A tryptophan on a strand of the target, S-adenosylmethionine decarboxylase proenzyme from Thermodesulfobacteriota, marked a binding site made largely of β-sheet. A 66-residue minibinder lay against that sheet. Every structure and every effect on binding described here was predicted by computation, and none was measured.

Target sequence: MICAGKHLILELWGCKGEILDSESLIKEMLKKGVEVCGAKLKEIKTHKFNPQGLSAVALLNESYLSIHSWPEVGYAAVDIYTCAPHVDPERIVEIVKTYLRPQKMHMLNLSRGVTH

Starting binder: RKSFAEQFSPEDLRSMGQRYGALFILLEDHPELVERAYQALLAQYPDPEMQAIINDAYRRFQEARQ

Folding the sequences together gives this model.
């Protein structure tokens, strides 16, 4: 059964390539985002691509926070999926903006439970 | 605002499948999260070319688990 939770997608343009390619800064961003939103971090997993760019996931209880980066075009896609009612995903949005400093950000809200 | 595809070169668009595939692998121990991520990607990128890339990455992930 799919839970009725909050699911936000952030598309960030105009980010500095060196920031988007920094595994350490991205891990720090994910850790901070989890801390400020009130969730407990279970694990952070990353994958670096050649010649640049990365994908990373912070795993929470039945939830996740992920980022894909394309340093070559200054773009990042951040996915915030939370099921816990006490977790505030908007605090994660603020952390992401602080770390990535995009020139433009778009947000898509996919929050829904599947019922028929 | 520009469409997503208009902001990427053909080579960059092909690299997106690798990132989506990596996402599924990073989430593989949580099948429910893999499914949620897959549906979110389809919703995020309604463009048919992007849909095809996402579906191919998901199919390859499923095949690798056999």
């Amino acid at each position: 059964m799919i839970c009725a939770g909050k699911h936000l997608i952030l598309e960030l343009w105009g980010c500095k390539g060196e920031i988007l390619d920094s595994e350490s800064l991205i891990k720090e961003m994910l850790k901070k985002g989890v801390e400020v939103c009130g969730a407990k971090l279970k694990e952070i997993k990353t994958h670096k691509f050649n010649p640049q760019g990365l994908s990373a996931v912070a795993l929470l209880n039945e939830s996740y926070l992920s980022i894909h980066s394309w340093p070559e075009v200054g773009y990042a896609a951040v996915d915030i999926y939370t099921c816990a009612p006490h977790v505030d995903p908007e605090r994660i949005v603020e952390i992401v903006k602080t770390y990535l400093r995009p020139q433009k950000m778009h947000m898509l809200n996919l929050s829904r439970g599947v019922t028929h | 605002r520009k469409s997503f595809a208009e902001q990427f070169s053909p080579e960059d668009l092909r690299s997106m499948g690798q990132r989506y595939g990596a996402l599924f692998i990073l989430l593989e121990d949580h099948p429910e999260l893999v499914e949620r991520a897959y549906q979110a990607l389809l919703a995020q990128y309604p463009d048919p070319e992007m849909q095809a890339i996402i579906n191919d990455a998901y199919r390859r992930f499923q095949e690798a688990r056999q």

The binder's first helix ran from the target's W70 past H68 to V57, while its second faced Y64, Y81 and H7. Each variant was built on the running best and compared with it. All swaps were in the binder.

L23M, in the first helix, was predicted to leave binding about the same. Like leucine, methionine rested on the target's H68, and it also reached Y64, while the binder's R19 lost a hydrogen bond to the backbone of target Q52. The starting design remained the running best.

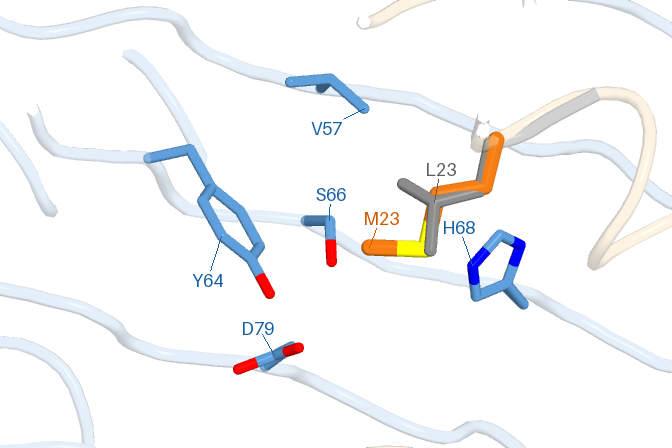
L23M near target V57, Y64 and H68, with the old side chain gray, the new one orange and target residues blue. Here and below, any dashes link polar atoms that lie close in one sampled model; the discussion ignores those that don't recur across predictions.

L26F made no appreciable difference to predicted binding and was not kept. Leucine had lain against target K45, S55 and V57, with a backbone hydrogen bond to K45. The pose shifted and phenylalanine met W70 instead, so this said little about whether a ring fitted the original spot.

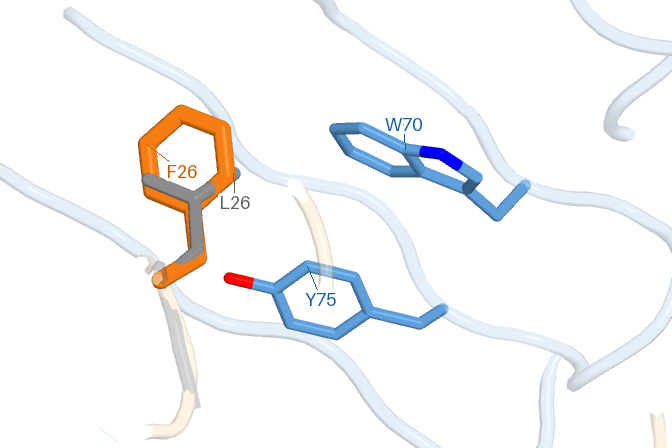
L26F with target W70 and Y75, the old binder overlaid on the new pose.

R19M was predicted to diminish binding sharply and was dropped. From the first helix, arginine had pressed against target F49, H68 and W70 and hydrogen-bonded to the backbone of Q52 and S69. With methionine, no reliable pose emerged. Arginine's combination of a long stem and a hydrogen-bonding tip probably anchored the helix.

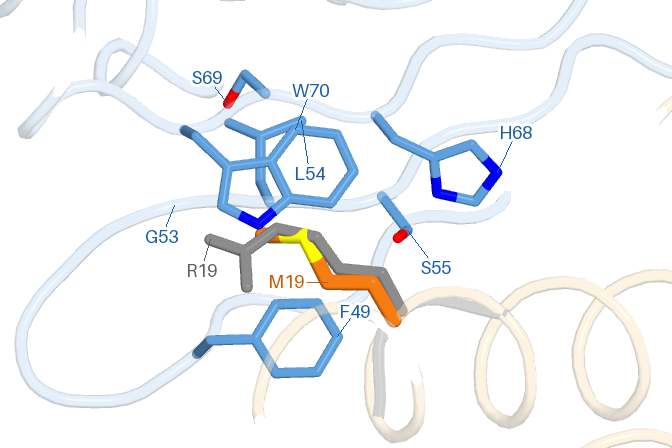
R19M among target F49, H68, S69 and W70.

With R36A, in the second helix, predicted binding held level, and the running best stayed. Arginine had touched target H7 and Y81 and hydrogen-bonded to H7 and the L110 backbone. Alanine made no consistent contact, and the binder settled differently, which may have masked the loss.

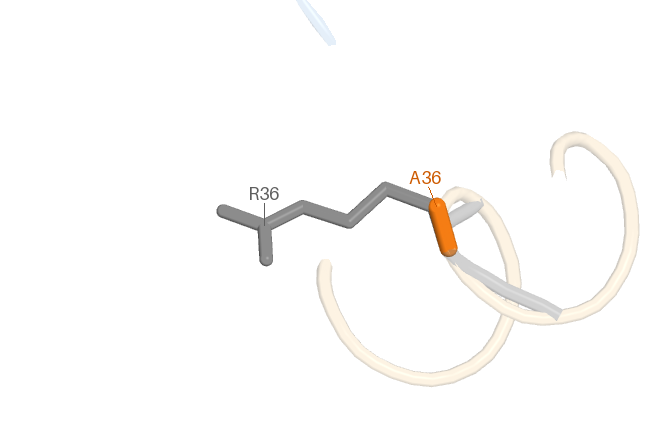
R36A, the old binder overlaid on the new pose, with no target residue near enough to draw.

M16F was predicted to boost binding and became the running best. Both side chains sat against the target's W70 from the first helix, but a flat, rigid ring plausibly matched the tryptophan better. The gain came despite binder R19 losing its hydrogen bond to the target's Q52 backbone.

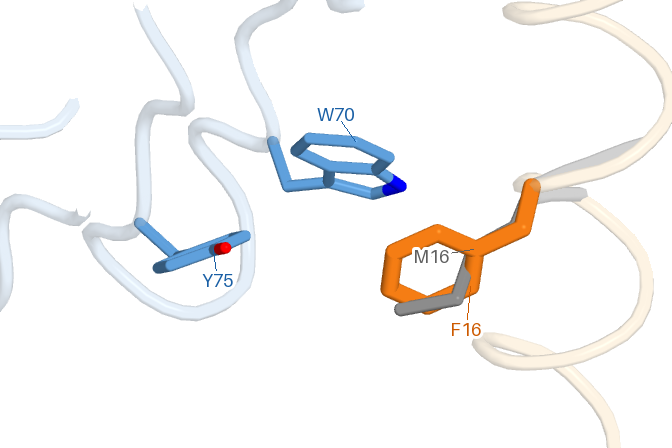
M16F beside target W70 and Y75.

Together, S15T, Y20F and A37K were predicted to boost binding further, and all were carried forward. In the first helix, threonine preserved serine's hydrogen bond to target W70, and phenylalanine settled onto H68, which tyrosine had only grazed. In the second, lysine retained alanine's contact with Y64 and added a hydrogen bond to S66 and a salt bridge with D79. Binder R19 also regained its bond to Q52 and made backbone hydrogen bonds to S55 and H68. Pairing a positive charge with D79 made chemical sense, but no swap could be credited alone.

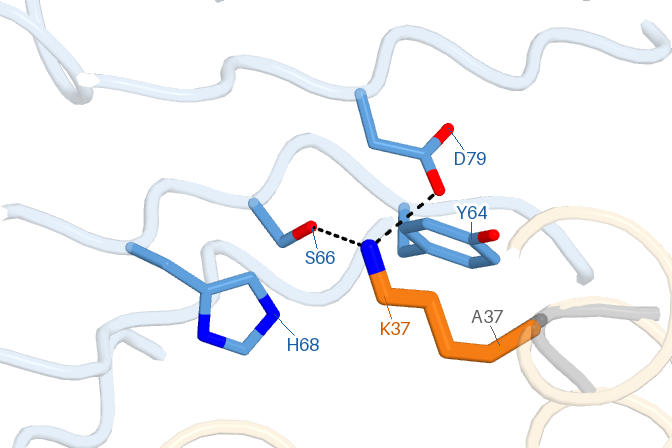
A37K with target Y64, S66, H68 and D79.

Combining F8L, L33E and R36Q was predicted to diminish binding greatly, and the set was discarded. In the N-terminal loop, leucine lost phenylalanine's hold on target W13 and V73. In the second helix, glutamate gave up leucine's contact with Y81 and, although it hydrogen-bonded to the S63 backbone, lay against the like-charged E62. Glutamine at 36 kept Y81 but lost H7 and Y64. Any of these could have contributed.

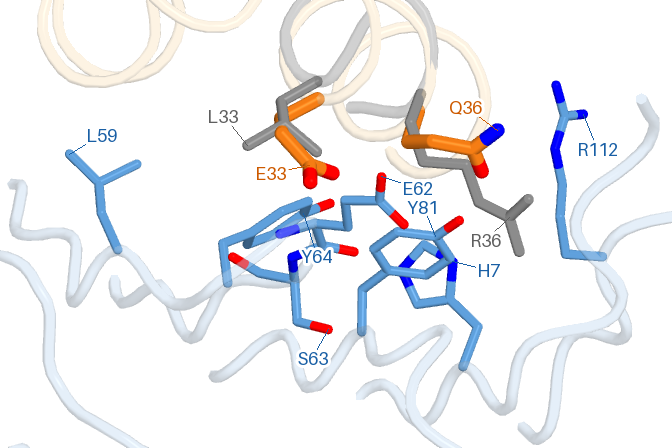
L33E and R36Q near target H7, E62, S63, Y64 and Y81.

H30F, in the loop between the helices, was predicted to diminish binding and was set aside. Either ring leaned on target L59. Elsewhere, binder R19 lost H68 and L23 lost S66, while other first-helix contacts appeared, hinting that the swap disturbed how that helix sat.

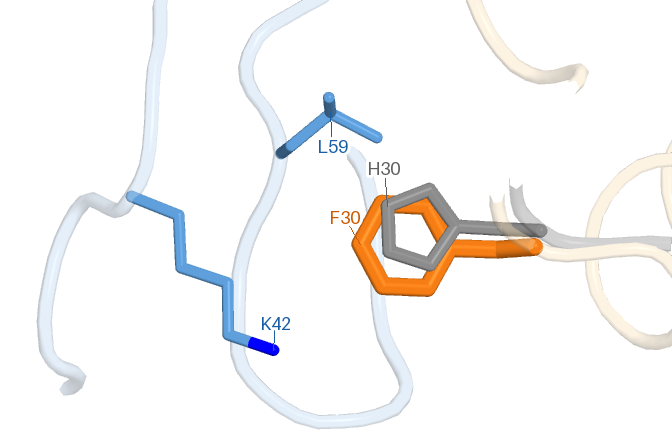
H30F beside target K42 and L59.

Tried on the updated binder, L23M again had a neutral predicted effect and was left out. Methionine kept leucine's contacts with target V57, S66 and H68 and added S55 and A56, without evident benefit.

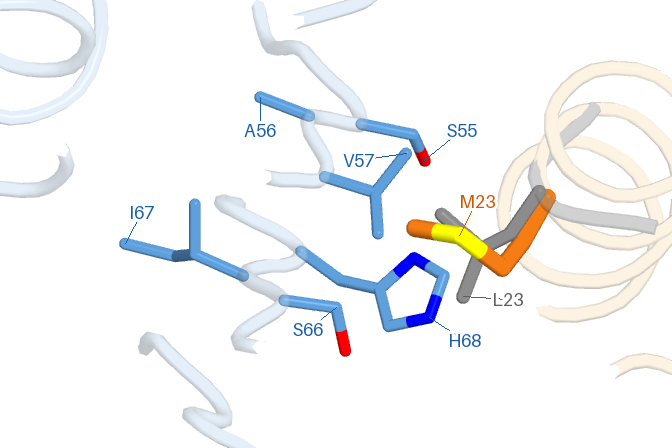
L23M over target S55, A56, V57, S66 and H68.

F20K was predicted to diminish binding severely and was rejected. Lysine still reached target H68, but the neighbouring binder residues Q18 and R19 lost F49 and H68, respectively. Burying a charge where a nonpolar ring had been was the likely cost, and a new salt bridge from binder R1 to target E11 did not make up for it.

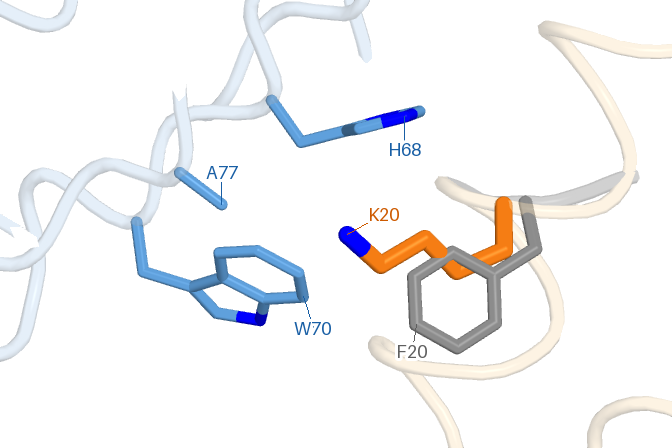
F20K near target H68, W70 and A77.

A predicted boost in binding came from D12L, which joined the running best. Aspartate, early in the first helix, had sat close to the target's negatively charged E72. Leucine rested against that residue instead, presumably relieving the repulsion. Binder F20 also gained contact with W70, though Q18 and R19 again lost their packing against F49 and H68.

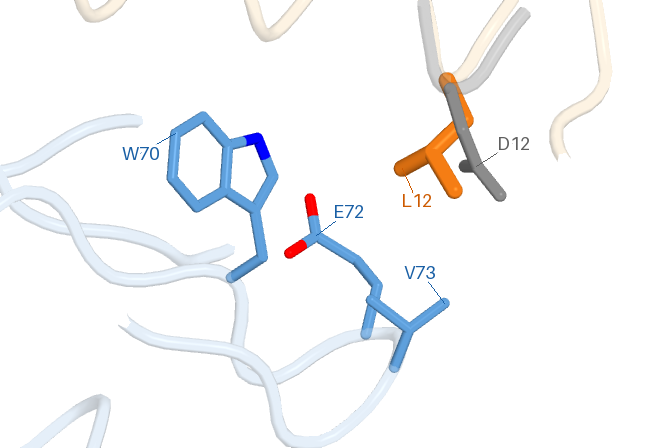
D12L beside target W70, E72 and V73.

F16Y was predicted to diminish binding, so phenylalanine stayed. By now it touched both W70 and Y75 on the target. Tyrosine kept only W70, and binder F20 lost its own contact with that tryptophan. The added hydroxyl seemed a poor fit for this aromatic cluster.

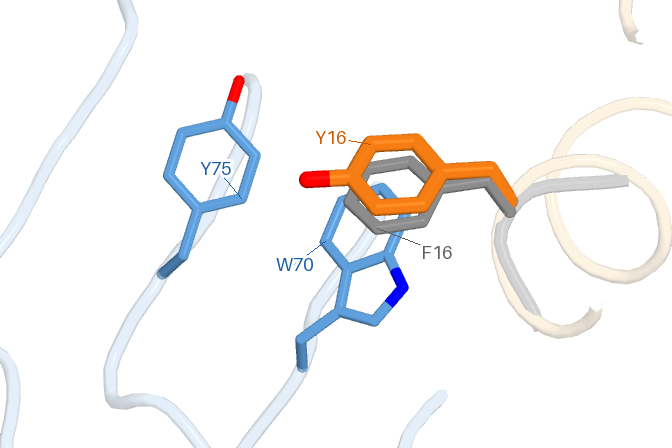
F16Y with target W70 and Y75.

Repeated on the new running best, H30F was once more predicted to diminish binding and was not adopted. Contact with target L59 persisted, while binder F20 lost W70 and R19 gained G53 and H68. The local contacts did not explain the preference for histidine.

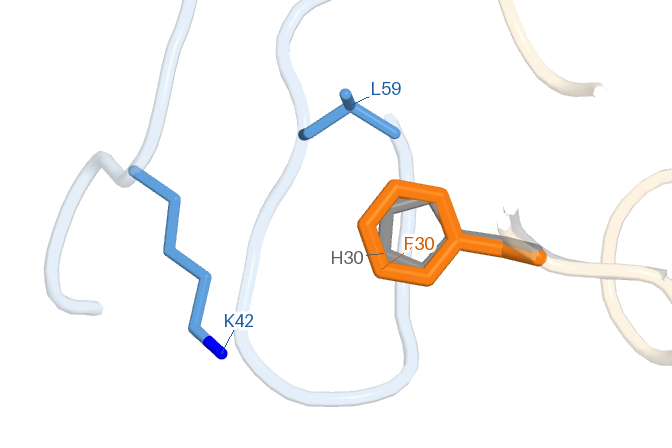
H30F next to target K42 and L59.

For A40L, in the second helix, the prediction was diminished binding, and alanine was retained. Alanine had only skimmed target H7, Y64, D79 and L110, whereas leucine pressed on H7, I9 and D79. Binder L33, K37 and A43 lost S63, H68 and L110, respectively, as though the extra bulk had propped the helix away.

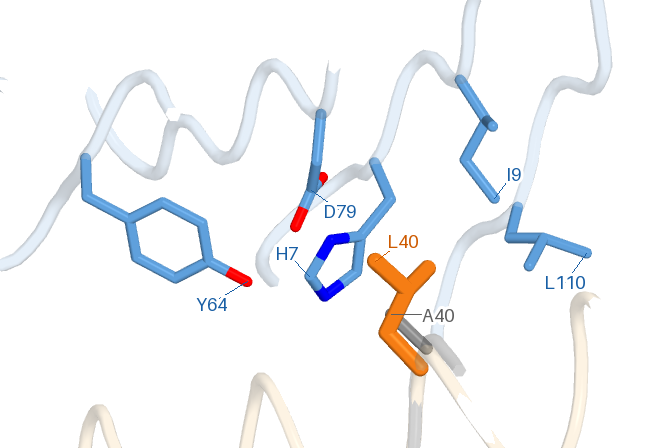
A40L among target H7, I9, Y64, D79 and L110.

The combination of F16L, L23F and A40G was predicted to diminish binding steeply and went no further. Leucine at 16 kept target W70 but lost Y75. Phenylalanine at 23 kept H68 but traded A56 and S66 for S55. Glycine, like alanine, hardly met the target, and may have loosened the helix. Binder T15 also lost its hydrogen bond to W70. The swaps' separate effects could not be told apart.

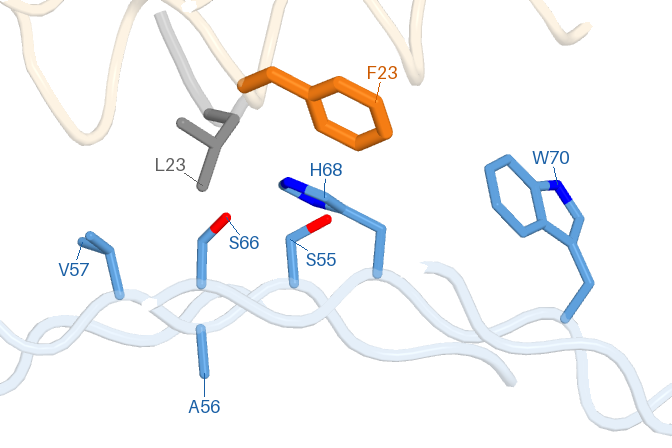
L23F near target S55, A56, S66 and H68.

Q18E left predicted binding essentially unchanged and was not kept. Both side chains merely brushed target F49 from the first helix, so the new charge probably had little to act on.

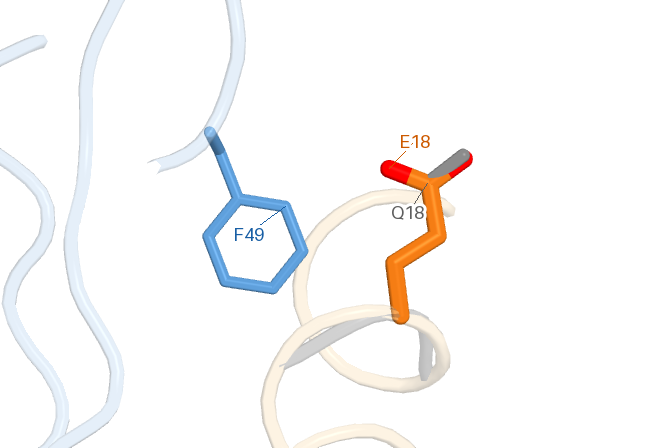
Q18E beside target F49.

L23M, on this background too, was predicted neither to boost nor to diminish binding. Methionine added target S55 and V57 to leucine's A56, S66 and H68, while binder K37 lost H68. Either flexible nonpolar side chain seemed to serve, and leucine stayed.

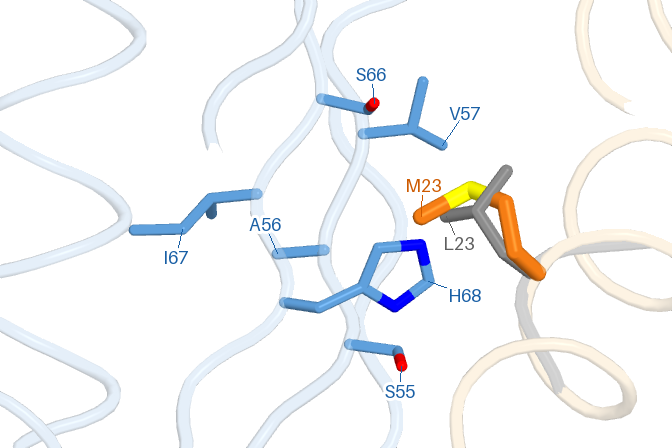
L23M against target S55, A56, V57, S66 and H68.

The best design overall carried D12L, S15T, M16F, Y20F and A37K. It was predicted to bind far better than the start, with a confidently modelled interface.

Final binder: RKSFAEQFSPELLRTFGQRFGALFILLEDHPELVERKYQALLAQYPDPEMQAIINDAYRRFQEARQ

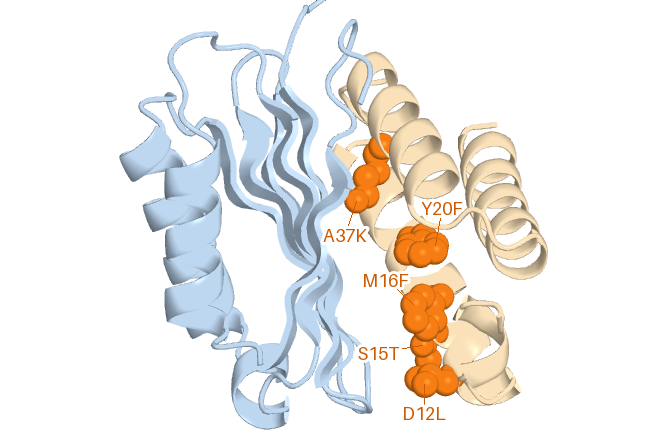
The final complex, target pale blue and binder pale orange, with side chains that differ from the start as orange spheres.

The predictions favored a binder that gathered nonpolar rings around the target's W70, with phenylalanine at binder position 16 against W70 and Y75, and another at 20 against H68 and W70. Arginine at 19 appeared central, lying on F49 and W70, hydrogen-bonding to the target backbone and finally forming a salt bridge with E72. Near that glutamate, position 12 did better with leucine than with a negative charge.

Across the rest of the sheet, the favored design had leucine or methionine at 23, histidine at 30 by L59, and a small alanine at 40. With less certain individual roles, it also had phenylalanine at 8 on W13, threonine at 15 bonded to W70, leucine at 33 on Y64 and Y81, and lysine at 37 paired with D79. The predictions argued against methionine at 19, lysine at 20, a ring hydroxyl at 16, phenylalanine at 30 and extra bulk at 40.